# Design Review: A Helical Minibinder for Phage Regulatory Protein CII

The target is phage regulatory protein CII from Bilophila, and the binder is an 85-residue helical minibinder.

Target sequence: MKEDTPNIGAVCQRLAKHAPSGLSAEQIAYRLGRPYNTLMSELSPLRDTHKFDVNLLIPLMRLAGSTEPLHEMARALGGVYVDFLPVSDAAHPVHGQCMASVKSFGDMMVGTAKALEDNIITSEERRELARLGYRAVGDILALLFQIDEAEARDRGRA

Starting binder sequence: SEERRARRRRALRNLIRLLDSASEAEQGMAFGLLRNQLRIAAANGMDDDDRQEVIDYLERKIRTSGPDEREEYEELLALARAIPR

This is the structural model for those sequences.
Amino acid sequence: MKEDTPNIGAVCQRLAKHAPSGLSAEQIAYRLGRPYNTLMSELSPLRDTHKFDVNLLIPLMRLAGSTEPLHEMARALGGVYVDFLPVSDAAHPVHGQCMASVKSFGDMMVGTAKALEDNIITSEERRELARLGYRAVGDILALLFQIDEAEARDRGRA
Amino acid sequence: SEERRARRRRALRNLIRLLDSASEAEQGMAFGLLRNQLRIAAANGMDDDDRQEVIDYLERKIRTSGPDEREEYEELLALARAIPR
């Protein structure tokens, strides 16, 4: 079984060097209150002599404009990080997303019933069921986000 | 709200990146969340550069996808193309 521990330092260093926010690695280091060469050494995949302060992870991700290190950590621990998306200030049609969620859940249930007809779940069936299931979870999460936004919008109207 | 636009763009780019994830969970959840964002955008619009980035990605994804996956990505592409300019 392969070791399932990513090099988060390397992910962070790459992120600092190619920040989607447009900040340079020098600008990120400055805003973190760290000397540039110190930060780069702490994040180096080729060095093991410096310890990166874990309390700088969130500020680094915010300055760089990406949560990629967080997704990598979640994946390594067998989970999934889900970003609660900021949505537009305009109204969202909750009922349309409800129908999409019902459809996605139904597709998964039909797929499960078909896979169980021969009492054997093949590797291909397992992959297809996983695809359908995780898409349904995504649709349900989207519905919950829309419900939250609808409530907040109604509160702003009061 | 430059901050809100930046957060939305960051989230959208993360969703696109996750569609190519080796993790079935990340890929599937990202699909559902992106579909929702495109439905919201169909009613509310989307920044033109963001819209084009999504379209370009989906066209590439369709070209590299097998028959079973292609139909679903074509649905997303249709949603993206319907977004008001």
């Amino acid at each position: 079984m392969k070791e399932d521990t990513p090099n988060i330092g390397a992910v962070c260093q790459r992120l600092a060097k190619h920040a989607p926010s447009g900040l340079s690695a020098e600008q990120i280091a400055y805003r973190l209150g760290r000397p540039y060469n110190t930060l780069m050494s702490e994040l180096s995949p080729l060095r093991d002599t410096h310890k990166f302060d874990v309390n700088l992870l969130i500020p680094l991700m915010r300055l760089a404009g990406s949560t990629e290190p967080l997704h990598e950590m979640a994946r390594a621990l067998g989970g999934v990080y889900v970003d609660f998306l900021p949505v537009s200030d305009a109204a969202h049609p909750v009922h349309g997303q409800c129908m999409a969620s019902v459809k996605s859940f139904g597709d998964m249930m039909v797929g499960t019933a078909k896979a169980l007809e021969d009492n054997i779940i093949t590797s291909e069936e397992r992959r297809e069921l996983a695809r359908l299931g995780y898409r349904a979870v995504g649709d349900i999460l989207a519905l919950l986000f829309q419900i939250d936004e609808a409530e907040a919008r109604d509160r702003g109207r009061a | 709200s430059e901050e809100r636009r930046a957060r939305r763009r960051r989230a959208l780019r993360n969703l696109i990146r996750l569609l190519d994830s080796a993790s079935e969970a990340e890929q599937g959840m990202a699909f559902g969340l992106l579909r929702n964002q495109l439905r919201i955008a169909a009613a509310n619009g989307m920044d033109d550069d963001d819209r084009q980035e999504v379209i370009d990605y989906l066209e590439r994804k369709i070209r590299t996808s097998g028959p079973d996956e292609r139909e679903e990505y074509e649905e997303l592409l249709a949603l993206a193309r319907a977004i008001p300019r």

## The site and the starting contacts

The site combines a loop, Val80 to Pro93, with helical surfaces around Thr67 to Arg75, Gln97 to Ser104 and Glu124 to Gln146. It offers greasy patches (Val80, Leu85, Ala142, Phe145), a cluster of arginines (Arg75, Arg126, Arg131, Arg135) and a few acids, notably Asp83, Asp89 and Asp139.

The starting binder met it mainly with helices 1 and 2. Helix 1 lay along the loop and the Thr67 end; helix 2 crossed the arginines and the greasy patches; helix 4 added a salt bridge from Glu72 to the target's Arg131 and Arg135.

All structures and outcomes here are computed, and experiments would be needed to confirm them. Each step was compared with the running best, called the template.

## Helices 1 and 2 across the arginine face

Step 1 was F31A/R35L, both on helix 2. In the template, Phe31 packed on the target's Arg135, while Arg35 hydrogen-bonded to Ser104 and formed a salt bridge with Asp139. The variant was annotated as strongly affinity-lowering, by prediction, and the template stood. The model placed neither new side chain with confidence. A likely reason is that leucine has no charge to pair with Asp139, though the two edits were not separated.

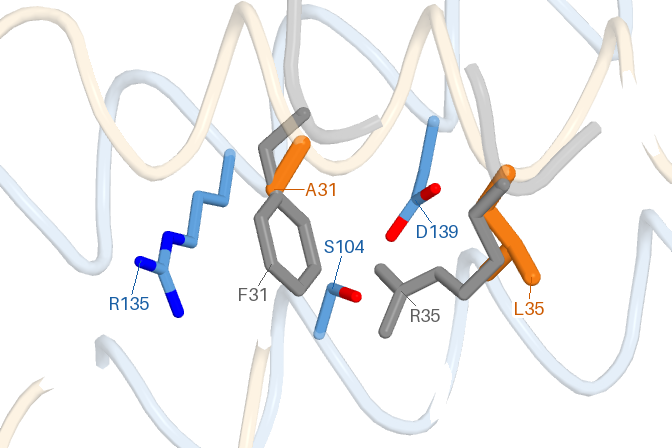
F31A/R35L laid onto the earlier design's pose, near target Ser104, Arg135 and Asp139, with old side chains gray, new ones orange and target residues blue. Only one of the repeated predictions is pictured each time, with dashes for its possible hydrogen bonds; the text goes by what most predictions agree on, which may be fewer bonds.

Step 2 was L15Y/L33F. Leu15, on helix 1, packed on the target's Leu85; Leu33, on helix 2, sat against Ala142 and Phe145. The predicted consequence was preserved binding, and the template was kept. Tyr15 moved to Asp83, hydrogen-bonding to its backbone, and Phe33 packed on Val82, Gly138, Leu141 and Ala142. Phenylalanine is as greasy as leucine, which may be why the patch tolerated it.

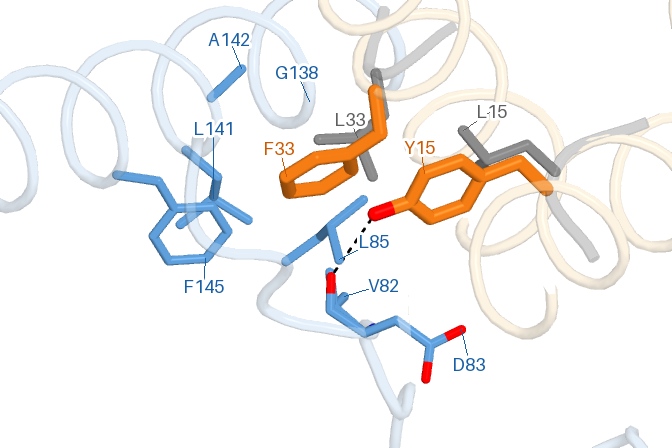
L15Y and L33F beside target residues including Val82, Asp83, Leu85, Ala142 and Phe145.

Step 3 was E24S/A25W, at the start of helix 2. Glu24 formed a salt bridge with the target's Arg126 and packed on Tyr134, which Ala25 also touched. The variant's engagement with the target was predicted to fade severely, so the template did not change. Neither new residue had a reliable modelled position. Serine cannot supply the charge that paired with Arg126, and tryptophan is far bulkier than alanine; either could have contributed.

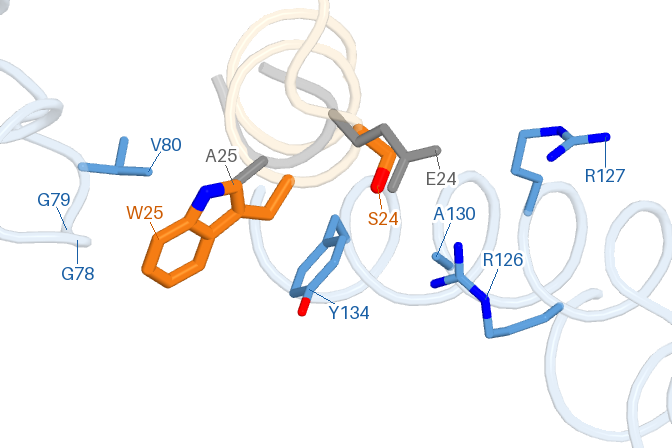
E24S and A25W near target Val80, Arg126, Ala130 and Tyr134.

Step 4 was R10W/F31H. Arg10, on helix 1, packed on the target's Gly65 and Ser66, and Phe31 again covered Arg135. The edited binder was predicted to stick to the target about as well as the template, which was retained. Trp10 kept its neighbors, added Thr67 and hydrogen-bonded to the backbone of Gly65. His31 stayed on Arg135, perhaps because it is still a flat aromatic ring.

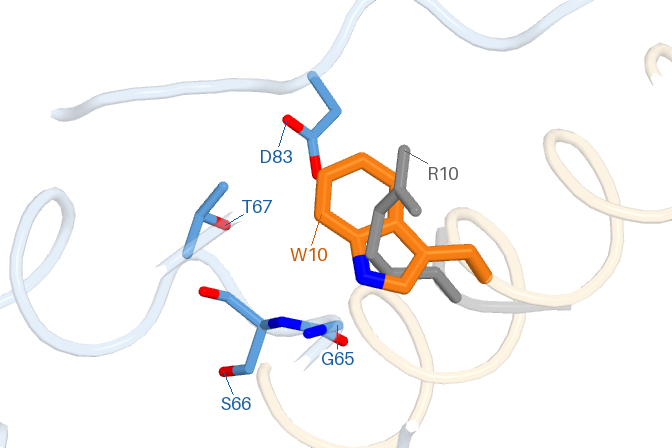
R10W near target Gly65, Ser66, Thr67 and Asp83.

Step 5 was R17K/E24S/A25S. Arg17, on helix 1, packed on the target's Glu68 but lay close to the like-charged Arg75; Glu24 and Ala25 had the contacts described in step 3. The variant was annotated as affinity-lowering, again a prediction, and the template remained. None of the three replacements was placed confidently. The lost negative charge opposite Arg126 is a plausible cause, but the edits came as a set.

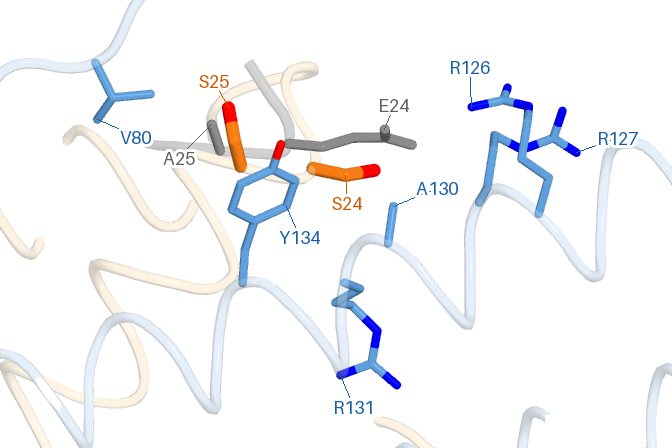
E24S and A25S near target Val80, Arg126, Arg131 and Tyr134.

Step 6 was A11W/F31D/N36T. Ala11 packed on the target's Leu85, Phe31 on Arg135, and Asn36 on Gln97 and Ala142, with a hydrogen bond to Gln97. The modelled consequence was preserved binding; nothing was carried forward. Trp11 packed on Asp83 and Leu85 and hydrogen-bonded to the backbone of Asp83, and Thr36 kept its predecessor's contacts. Asp31 formed a salt bridge with Arg135, while Arg35 lost its links to Ser104 and Asp139. The new charge pair may have offset the lost one.

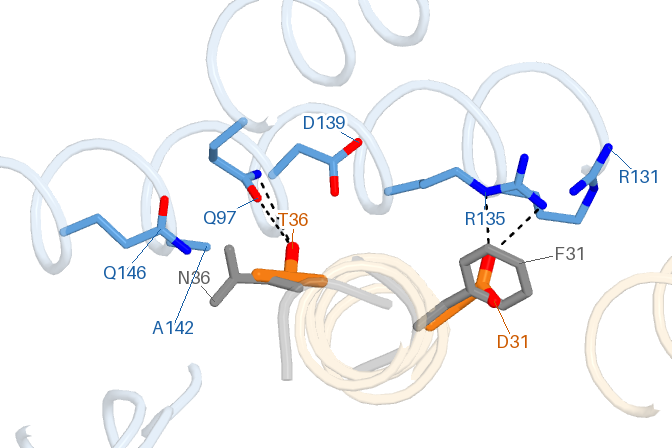
F31D and N36T near target Gln97, Arg135, Asp139 and Ala142.

## The Val80 patch and the start of the loop

Step 7 was M29I/I40N, on helix 2. Met29 packed on the target's Val80, Tyr134 and Val137; Ile40 packed on His92. The variant's engagement was predicted to intensify, and both edits entered the template. Ile29 held the same patch and added Gly138, with a backbone-to-backbone hydrogen bond to Tyr134. Asn40 hydrogen-bonded to His92 and Gln146, which isoleucine's side chain could not do. That may have helped, but the edits' shares are unknown.

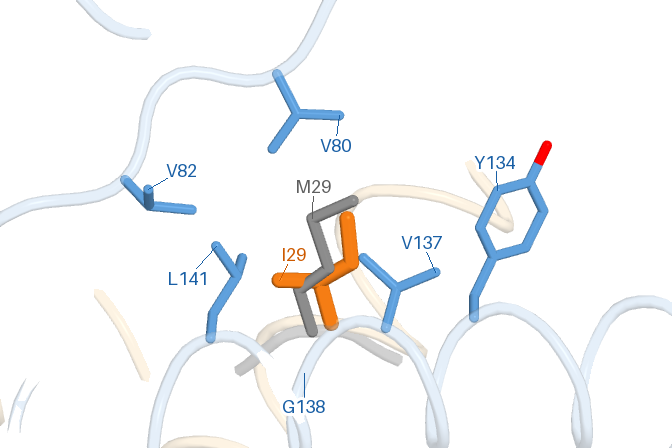
M29I near target Val80, Tyr134, Val137 and Gly138.

Step 8 was A11N/L18N, on helix 1. Ala11 now packed on the target's Asp83 and Leu85, while Leu18 only grazed His71 and Arg75. The edited binder was predicted to stick to the target better than the template, and both edits were carried forward. The contacts don't explain this: Asn11 made only a light touch on Asp83, and Asn18 was as marginal as Leu18 had been.

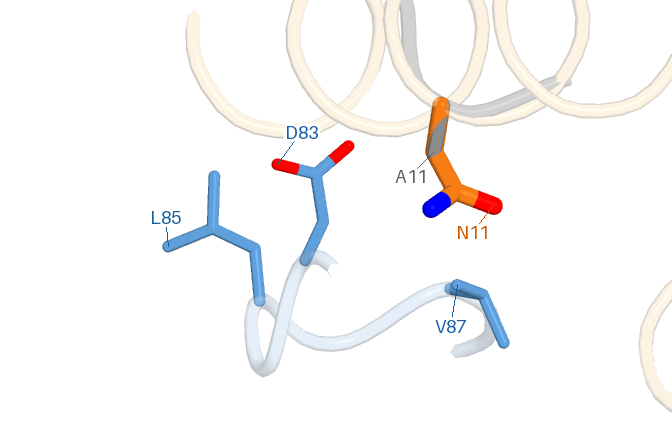
A11N near target Asp83, Leu85 and Val87.

Step 9 was R7Q/E72A. Arg7, on helix 1, lightly touched the target's Leu85; Glu72, on helix 4, held its salt bridge with Arg131 and Arg135. The variant was annotated as affinity-preserving in the computed ranking, and the template stayed put. Gln7 packed on Pro86, and the binder's Gln37 gained Leu85, while Ala72 only skimmed Arg135. The added packing may have made up for the lost charge pair.

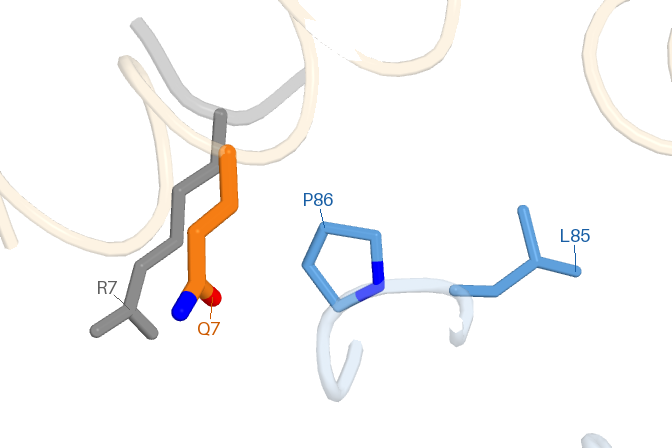
R7Q near target Leu85 and Pro86.

## The His71–Arg75 helix and neighboring polar contacts

Step 10 was E26K/E72G. Glu26, on helix 2, formed a salt bridge with the target's Arg75 and also packed on Val80; Glu72 paired with Arg131 and Arg135. The predicted consequence was severely weakened binding, leaving the template as it was. Lys26 packed on His71 instead, Gly72 barely met Arg135, and Asn14 lost its contacts with Thr67 and His71. Lysine carries the same charge as Arg75, a probable source of trouble, although E72G may also have mattered.

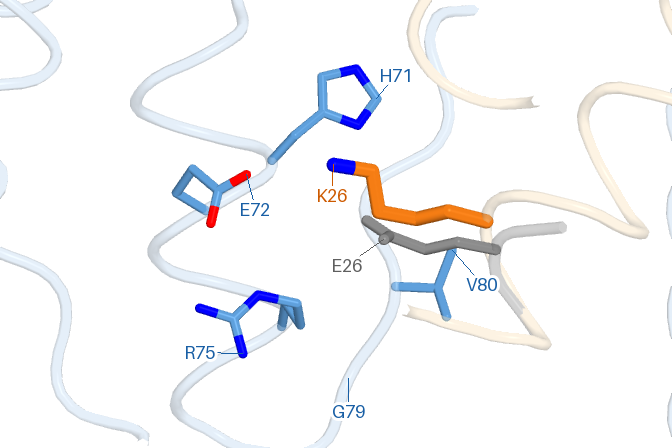
E26K near target His71, Arg75 and Val80.

Step 11 was N11V/N36S. Asn11 lightly touched the target's Asp83, and Asn36 hydrogen-bonded to Gln97 while packing on Gln97 and Ala142. The variant's engagement was predicted to remain steady, and neither edit was adopted. Val11 packed on Asp83 and Leu85. Ser36 gave up the packing but hydrogen-bonded to Gln97 and Gln146, so a small polar side chain was probably enough there.

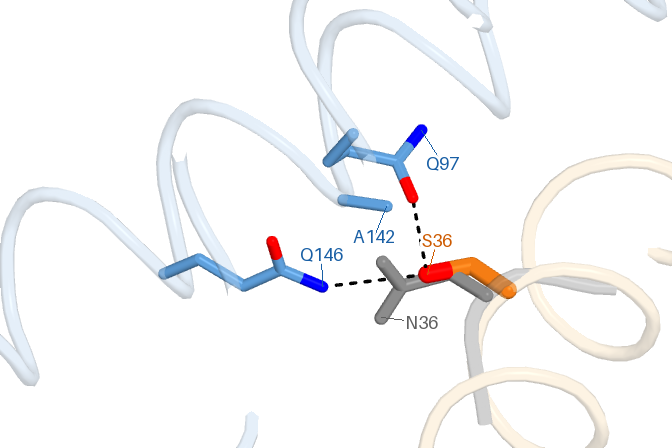
N36S near target Gln97, Ala142 and Gln146.

Step 12 was N14K/E24S. Asn14, on helix 1, hydrogen-bonded to the target's Thr67, His71 and Asp83, and Glu24 held Arg126. The edited binder was predicted to stick to the target far worse than the template, which continued unchanged. Lys14 kept only packing on Asp83, and Ser24 only brushed Tyr134. The loss of polar and charged contacts fits the result, without showing which edit weighed more.

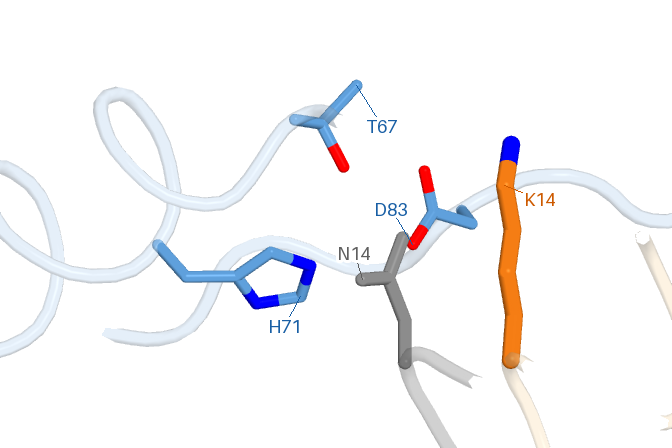
N14K near target Thr67, His71 and Asp83.

Step 13 was R7Y/R39E/N40S. Arg7 grazed the target's Leu85, Arg39 grazed His92, Gln97 and Ala100, and Asn40 hydrogen-bonded to His92 and Gln146. The variant was annotated as affinity-lowering, a computed call, and was set aside. Tyr7 packed on Pro86, Glu39 barely reached Gln97, and Ser40 made no steady contact. Serine is shorter than asparagine, which may explain the lost reach at position 40.

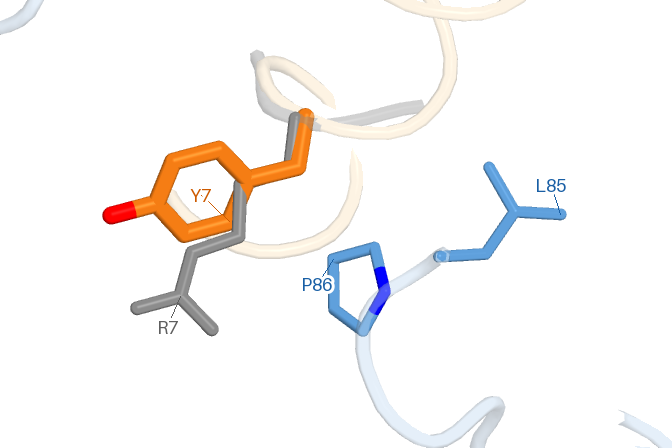
R7Y near target Leu85 and Pro86.

## The loop from Pro86 to Ala91

Step 14 was R4N/R8H/E72A. Arg4 and Arg8, on helix 1, touched the loop only lightly, Arg4 at the target's Pro86 and Arg8 at Pro86 through Ser88; Glu72 paired with Arg131 and Arg135. The predicted consequence was greatly strengthened binding, and all three edits joined the template. Asn4 packed on Ser88 and hydrogen-bonded to its backbone, and His8 packed on Val87 and hydrogen-bonded to Asp89. Arg7 gained a hydrogen bond to the backbone of Pro86 and Arg10 a salt bridge with Asp83, while Asn14 lost Thr67 and His71. The closer polar fit to the loop probably helped, though no single edit can be credited.

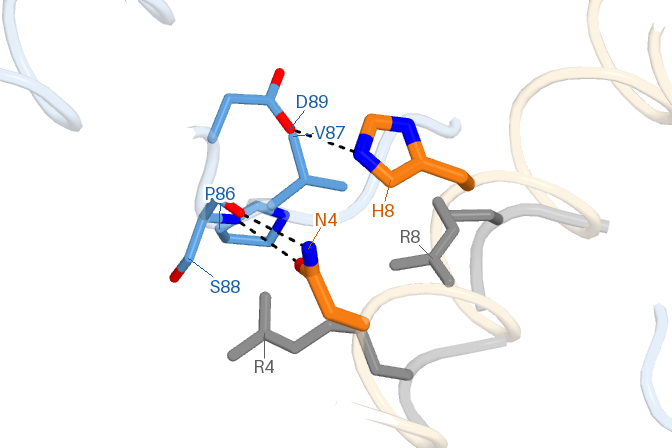
R4N and R8H near target Pro86, Val87, Ser88 and Asp89.

Step 15 was L33M/N44D, on helix 2. Leu33 packed on the target's Leu141, Ala142 and Phe145; Asn44 packed on Asp89 and Ala91 and hydrogen-bonded to the backbones of Ala90 and Ala91. The variant's engagement was predicted to fade drastically, and the template was left alone. The modelled pose shifted: Met33 moved to Val82 and Gly138, Asp44 merely skimmed the loop, and Asn4 lost Ser88. A negative charge placed near Asp89 may have been unfavorable.

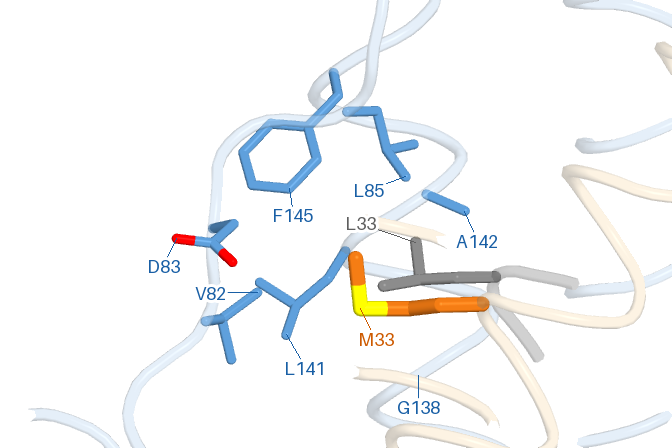
L33M near target Val82, Gly138, Leu141, Ala142 and Phe145.

Step 16 was N14L/N44D/E69S. Asn14 hydrogen-bonded to the target's Asp83, Asn44 held the loop as before, and Glu69, on helix 4, formed a salt bridge with Arg131 and Arg135. The edited binder was predicted to stick to the target far worse than the template, which was not altered. Leu14 barely met Asp83, Asp44 hydrogen-bonded to His92 instead, Ser69 kept only a hydrogen bond to Arg131, and Asn4 again lost Ser88. Leucine and serine both gave up polar or charged pairing, a likely part of the cost.

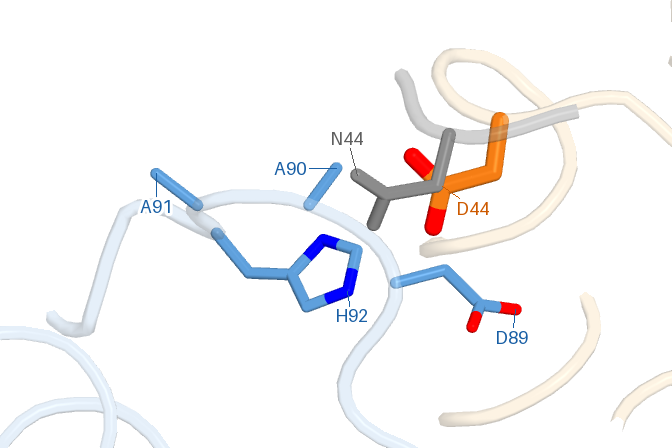
N44D near target Asp89, Ala90, Ala91 and His92.

The overall best was therefore the template from step 14, carrying R4N/R8H/A11N/L18N/M29I/I40N/E72A and predicted to bind far better than the starting design.

Final binder sequence: SEENRARHRRNLRNLIRNLDSASEAEQGIAFGLLRNQLRNAAANGMDDDDRQEVIDYLERKIRTSGPDEREAYEELLALARAIPR

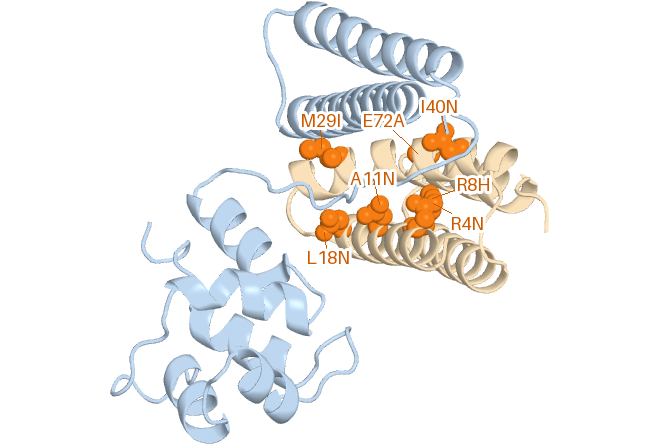
The whole final complex, with the target pale blue, the binder pale orange and side chains that differ from the start shown as orange spheres.

## What this target wants from a binder

The predictions favor acids opposite the target's arginines. Glu24 faces Arg126, Glu26 faces Arg75 and Glu69 faces Arg131 and Arg135. Every variant that lost one of these ranked lower, though always alongside other edits. Glu72 looks more replaceable: alanine there appeared in both a neutral and a much improved combination. Position 31 accepted phenylalanine, histidine or aspartate against Arg135, while alanine appeared only in a poor pair with R35L. Arg35 is worth keeping for Asp139 and Ser104.

Greasy side chains suit the middle of helix 2. Isoleucine at 29 covers Val80 and Val137, and leucine at 33 covers Leu141, Ala142 and Phe145; phenylalanine at 33 was tolerated, while methionine remains in doubt because it came with N44D.

Along the loop, the predictions favor compact polar groups: Asn4 at Ser88, His8 at Asp89 and Asn44 at the backbones of Ala90 and Ala91. Asn14 is best left to pair with Asp83, and position 36 needs only a small polar residue for Gln97. Position 11 is permissive.

What to avoid, with the caution that combined edits demand, is lysine facing Arg75, serine in place of Glu24, and aspartate at position 44, which was present in two sharply weaker predictions.